# Substitutions in a minibinder against a DUF2480 family protein

The target was a DUF2480 family protein.

Target sequence: MIENKVAKSGLITLDLEMFRGKTPVHAFDLKDYLYMELILREKDFREALQNLDWEPYSDSVIAVYCSADAIIAHWAYMLVCSHAQAVGAKVLYGTPEQVKLIIMLQNVRAHDWSQYDGRKVLLKGCSHEELDPSVYATATQLLLPYADRLMYGEACSFVPVYRKPKEKKVRQDAQPAG

Starting binder sequence: GEEREERIVRYIEEQVDVFQELVEQLSEYSRAERRKLRRHMERALRALEEAGNPAYEEYITRIKELLEELDAQ

Modelled complex:
Amino acid sequence: MIENKVAKSGLITLDLEMFRGKTPVHAFDLKDYLYMELILREKDFREALQNLDWEPYSDSVIAVYCSADAIIAHWAYMLVCSHAQAVGAKVLYGTPEQVKLIIMLQNVRAHDWSQYDGRKVLLKGCSHEELDPSVYATATQLLLPYADRLMYGEACSFVPVYRKPKEKKVRQDAQPAG
Amino acid sequence: GEEREERIVRYIEEQVDVFQELVEQLSEYSRAERRKLRRHMERALRALEEAGNPAYEEYITRIKELLEELDAQ
């Protein structure tokens, strides 16, 4: 079946799973360091971090959070960052799931979306694990300046999302040249 | 008995001392963390009042004063 060969050959299918981070994400739960399940004592926490074996975190991402309903001062997260840097680890605030989403969104924003200028783009639905709605929303915002058309779903069954308006022609004959 | 009560009172005193320290250092905490502090103090206050133990009255008073300080910030 050969109908509208141009439309079929011009369609770009994007699977947003491509933006999932590849670097390991390790949980760092501040709950384990709390006094009275309420606060971190600076001296005790500083000593615990100094004595911790950071090697398992080398070249990874640390998701720092507290699973207890505790009062955490800003400096506590900063101390974790200072130790992580020494082993090439990056720190992001949040649970591992929240941090994985932050990384995915960073990858989405770093992508060169200008390559889709004038193209028809299909954002593929996730087949394995549902992606957070923010991934689709962010990708769509970044595509709209470029894409001629945007769809969601599968090539044979999709939802139209956007079609770029046609630009009005400027009448060259009706206005002075130059 | 009395030994157990003394341990409970010491725990309450330490908890209230921590609340005092936090209220004195509010600039180190976000608005969200300050709201958590308020919740913790209110829960502690309610629990002490419901217990009805005269030994807790000093700490009930201290928590009420700390809540007023928190609201003034």

All structures and outcomes here were computed, and none was measured.

## E to R at position 33

The substitution E to R at position 33 was flagged for a predicted loss of affinity. In the binder's second helix, R33 kept the hydrogen bond to the backbone of target I72 but gave up packing against I71. Binder Y29 also lost target I71 and A73, and these nonpolar losses probably outweighed a new salt bridge from binder K36 to target D69. The starting design remained the current lead.

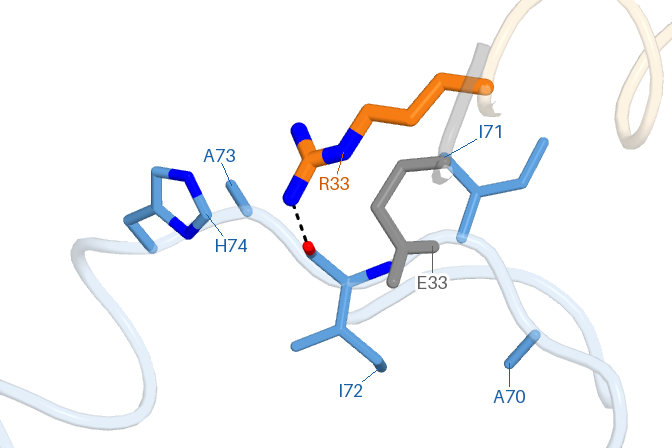
E to R at position 33, with the old side chain gray, the new one orange and target residues A70 to H74 blue. Here and below, any dashes link polar atoms that lie close in one sampled model; the description keeps to bonds found in a majority of the models.

## V to A at position 18

Once V to A at position 18 was made, the predicted interaction was strengthened, and this mutant became the current lead. In the first helix, valine had touched target Y35, L38 and I39, whereas alanine reached only Y35. Binder L22 gained target L38, however, and binder K36 replaced binder R39 in a salt bridge with target D69. The smaller side chain may have let the helices settle more favorably.

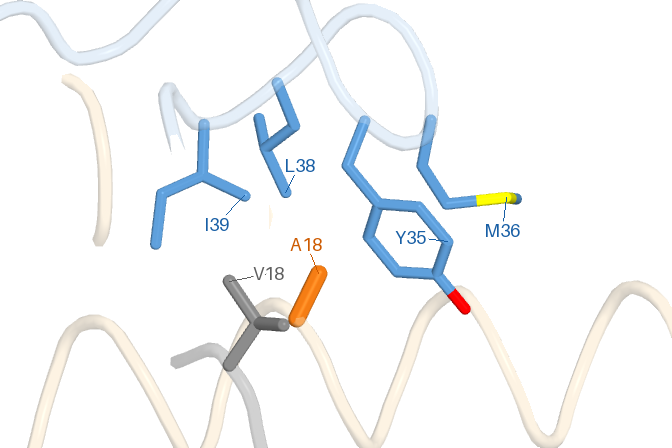
V to A at position 18, with target Y35, M36, L38 and I39.

## E to D at position 24, E to H at 33, R to Q at 34

The outcome of these substitutions was no real change in predicted binding, and they were not kept. Binder H33 turned glutamate's glancing contacts into packing against target I71 and a hydrogen bond to the I72 backbone, perhaps offset by binder Y29 losing I72. Binder positions 24 and 34 had no lasting target contact before or after.

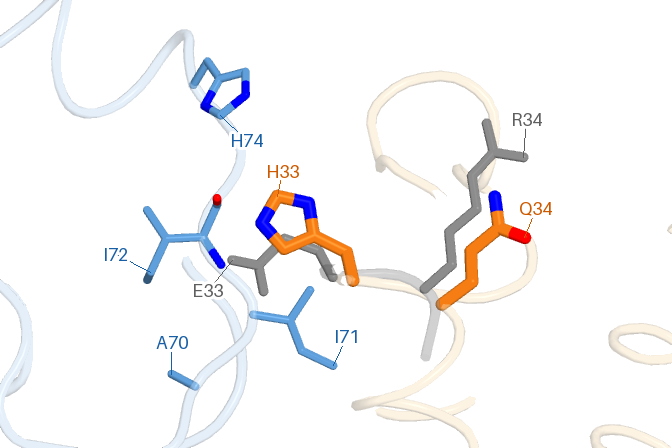
E to H at position 33 and R to Q at 34, with target A70, I71, I72 and H74.

## L to M at position 22

L to M at position 22 was flagged for a large predicted loss of affinity and was discarded. Like leucine, methionine in this first-helix position lay against target L38, I39 and I71, and binder A18 and H40 even gained contacts. The contacts did not explain the loss.

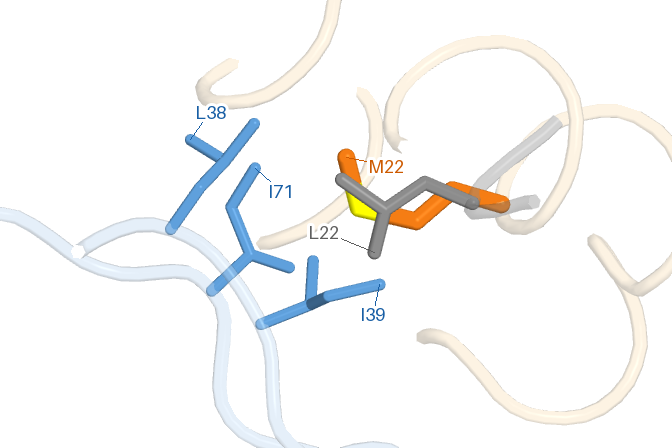
L to M at position 22, with target L38, I39 and I71.

## A to I at position 18, F to W at 19, K to I at 36

With these substitutions made, the modelled interaction was severely undermined, and the current lead stood. Binder I18 added target I39, but binder W19 only grazed target L38, where phenylalanine had rested. In the second helix, nonpolar I36 could not keep lysine's salt bridge to target D69 or its hydrogen bond to the A70 backbone, although binder R39 and R43 now paired with D69. Binder E21, L22 and E28 also lost contacts, and no single substitution could be blamed.

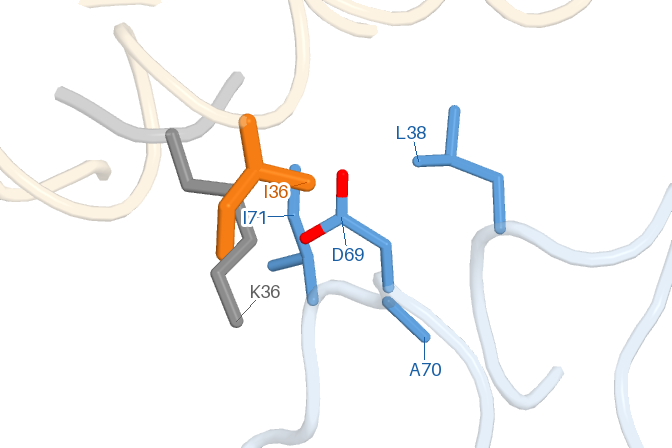
K to I at position 36, with target L38, D69, A70 and I71.

## A to V at position 18, S to P at 27, E to Q at 33

The outcome of this mutant was a predicted loss of binding, and it was dropped. Binder V18 regained target L38 and I39 but reversed the earlier beneficial substitution, while binder Q33 engaged target I71 and I72. Binder position 27 stayed off the target, yet proline can distort a helix, which might explain why neighboring E28 and Y29 lost contacts.

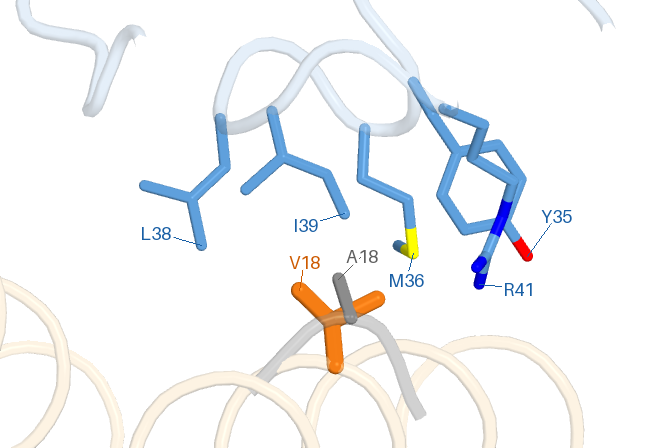
A to V at position 18, with target Y35, M36, L38, I39 and R41.

## Y to W at position 29

Y to W at position 29 was flagged for lower predicted affinity, so tyrosine stayed. From the binder's loop, tyrosine had rested against target I71, I72 and A73. Tryptophan lost I72, and binder E28 lost its hydrogen bond to target W75, suggesting that the larger ring fitted less well.

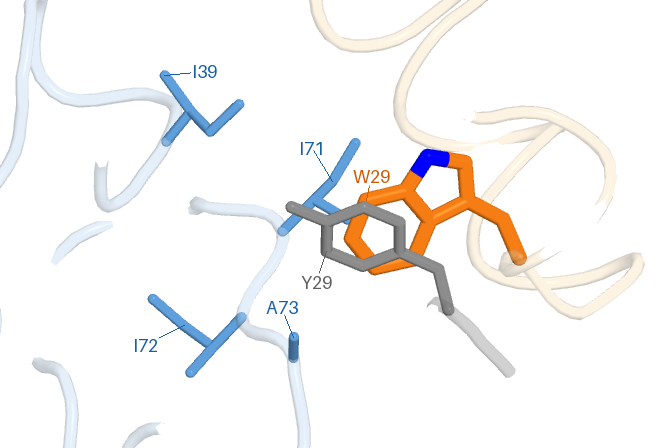
Y to W at position 29, with target I39, I71, I72 and A73.

## E to M at position 14, E to N at 21, E to D at 28

Once these first-helix substitutions were made, the predicted interaction was greatly weakened, and none was retained. Binder M14 added target Y35, and binder D28 kept the hydrogen bond to target W75 while adding packing there and a backbone hydrogen bond with H74. Neutral N21, however, forfeited glutamate's salt bridge to target R41, a plausible but unisolated cause.

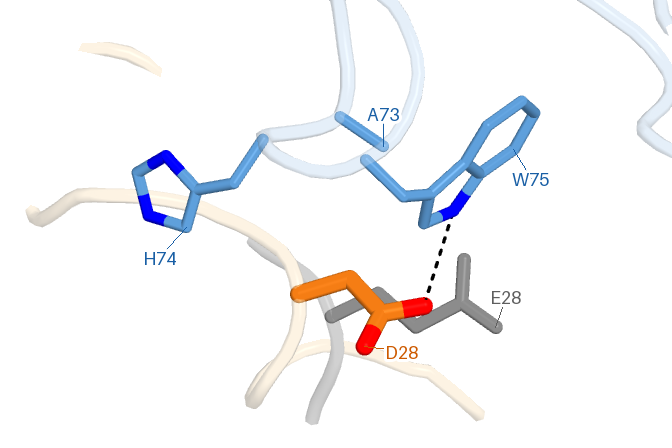
E to D at position 28, with target A73, H74 and W75.

## Y to L at position 11

The result of Y to L at position 11 was a loss of predicted binding, leaving the current lead unchanged. This first-helix tyrosine had lain against target M36, which leucine scarcely reached. An aromatic ring probably offered the methionine a broader surface.

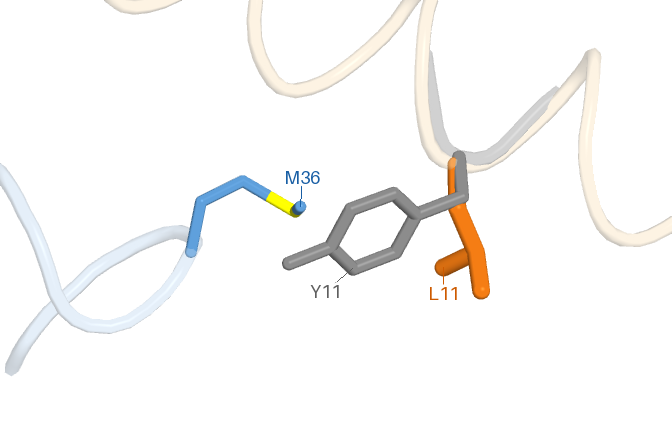
Y to L at position 11, with target M36.

## E to M at position 14

Alone, E to M at position 14 was flagged as neutral for predicted affinity and was not adopted. Methionine kept target M36 and added Y35 without evident benefit. The earlier loss in the mutant containing M14 therefore more likely involved binder position 21 or 28.

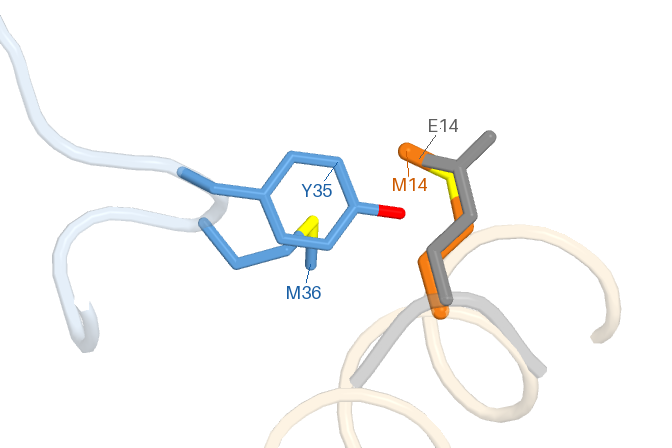
E to M at position 14, with target Y35 and M36.

## E to N at position 14, L to G at 22, H to K at 40

After these substitutions, the modelled interaction was about as strong as in the current lead, which stayed in place. Binder N14 still touched target M36, but glycine surrendered nearly all of leucine's packing. In the second helix, K40 kept histidine's contacts with target L38 and the D69 backbone and formed a salt bridge with D69. That charge pair, along with binder A18 reaching target L38, may have compensated.

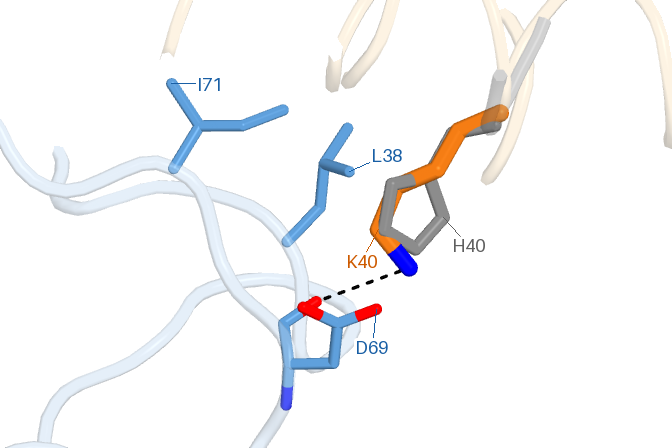
H to K at position 40, with target L38, D69 and I71.

## E to K at position 21, E to Q at 33, K to R at 36

The outcome here was a large predicted loss of binding, and the mutant was set aside. It could not be placed reliably on the target, so its contacts were unknown. Binder E21 had paired with target R41, and reversing its charge may have introduced repulsion.

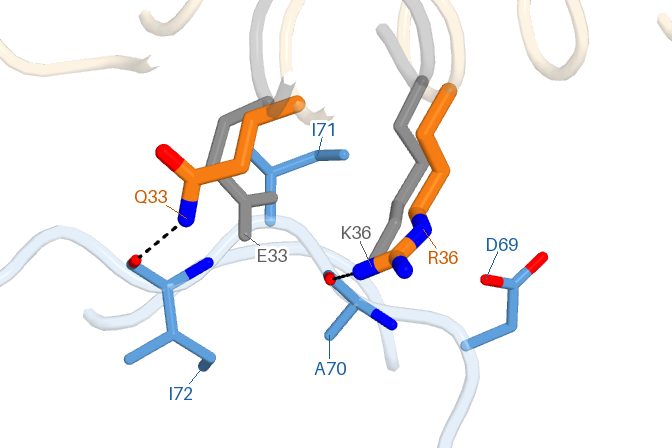
K to R at position 36 and E to Q at 33, with target D69 to I72.

## Y to N at position 29

Y to N at position 29 was flagged for a steep fall in predicted affinity and was not kept. Small, polar asparagine held none of tyrosine's contacts with target I71, I72 and A73. Binder L22 also lost target L38, and binder E28 lost its bond to target W75. Together with the tryptophan result, this suggested that the loop needed a ring of about tyrosine's size.

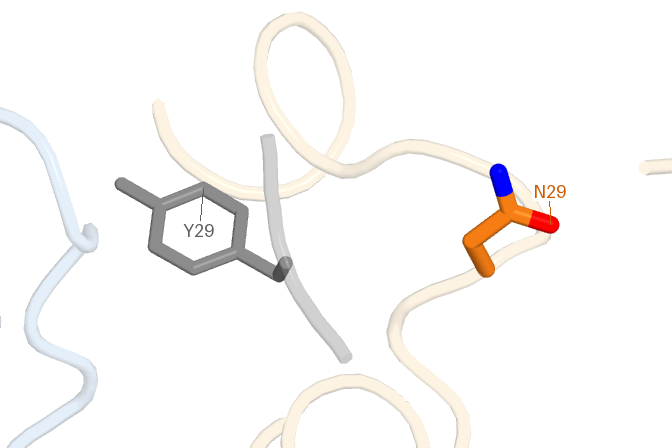
Y to N at position 29, with the old binder laid onto the new pose and no target residue near enough to draw.

## E to L at position 14, E to Q at 33, L to Y at 37

Once these substitutions were made, the computed interaction was badly undermined, and the current lead stood. No dependable binding arrangement emerged. In the second helix, L37 had sat against target I71, where tyrosine may have been too bulky, but its effect was not isolated.

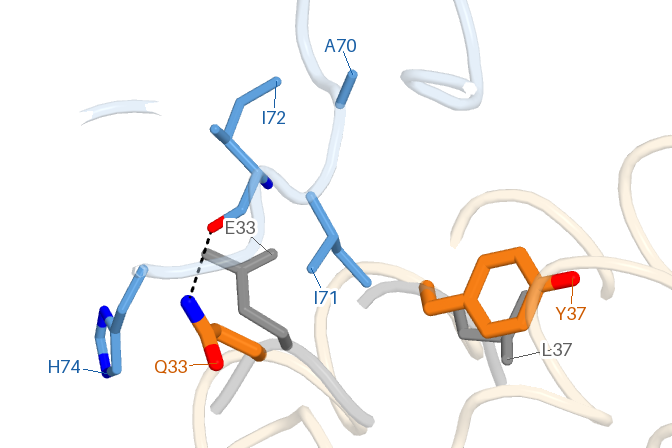
L to Y at position 37 and E to Q at 33, with target A70, I71, I72 and H74.

## F to Y at position 19, S to L at 30, K to W at 36

These substitutions brought a large loss of predicted binding and were discarded. The mutant's placement was too uncertain to assign contacts. Tryptophan could not have kept binder K36's salt bridge to target D69, although the added hydroxyl near target L38 or the leucine near target H74 may also have mattered.

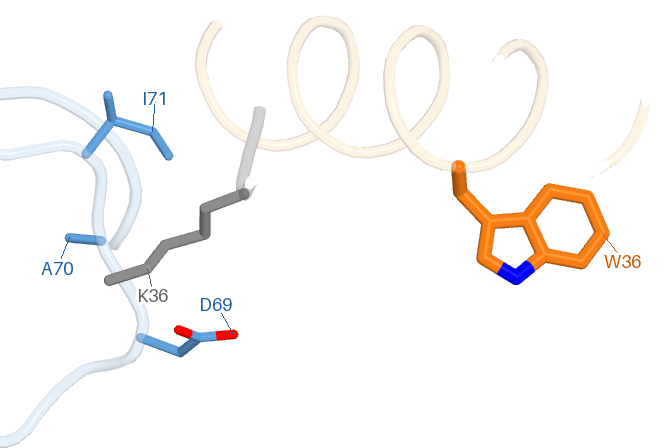
K to W at position 36, laid onto the earlier design's pose, with target D69, A70 and I71.

## E to Q at position 28, S to T at 30, E to H at 33

This mutant was flagged for a predicted gain in affinity and became the current lead. Binder Q28 kept the hydrogen bond to target W75 while removing a negative charge near target E42. Binder T30, like serine, only brushed target H74. Binder H33 again engaged target I71 and the I72 backbone as binder Y29 lost I72. Because H33 had appeared in a neutral mutant, relief of repulsion was a plausible explanation, though no substitution was tested alone.

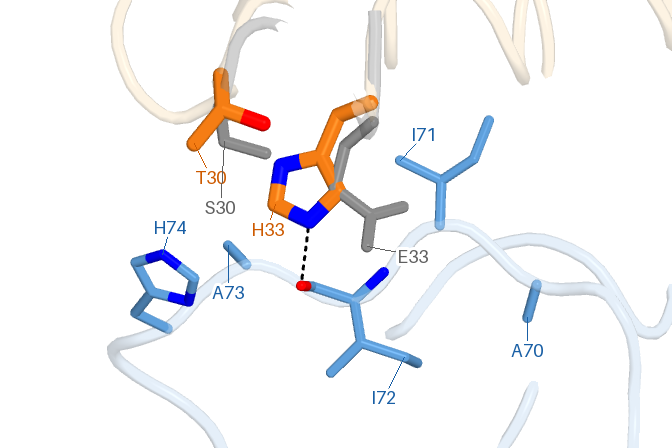
E to H at position 33 and S to T at 30, with target A70 to H74.

## The final design and the target's preferences

The best design carried V to A at position 18, E to Q at 28, S to T at 30 and E to H at 33. It was predicted to bind far better than the starting design, with a confidently modelled interface.

Final binder sequence: GEEREERIVRYIEEQVDAFQELVEQLSQYTRAHRRKLRRHMERALRALEEAGNPAYEEYITRIKELLEELDAQ

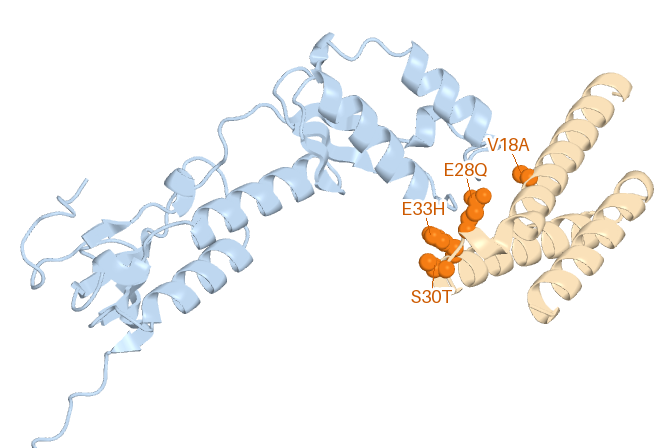
The final complex, with the target pale blue, the binder pale orange and the substituted side chains as orange spheres.

The predictions favored a binder that covered the target's nonpolar residues with closely fitted side chains: Y11 against target M36, F19 against L38, L22 against L38, I39 and I71, and Y29 and L37 against I71. Binder position 18 did best with a small alanine, whereas position 14 tolerated change. Around this patch, the favored design paired acidic E21 with target R41, and K36 and H40 with target D69, while Q28 and H33 formed hydrogen bonds to target W75 and the I72 backbone.

The predictions argued against leucine at binder position 11, methionine at 22, tryptophan or asparagine at 29, and arginine at 33, although glycine at 22 was tolerated in one combination. Replacing binder F19, E21, K36 or L37 also looked risky, but only on evidence from combined substitutions.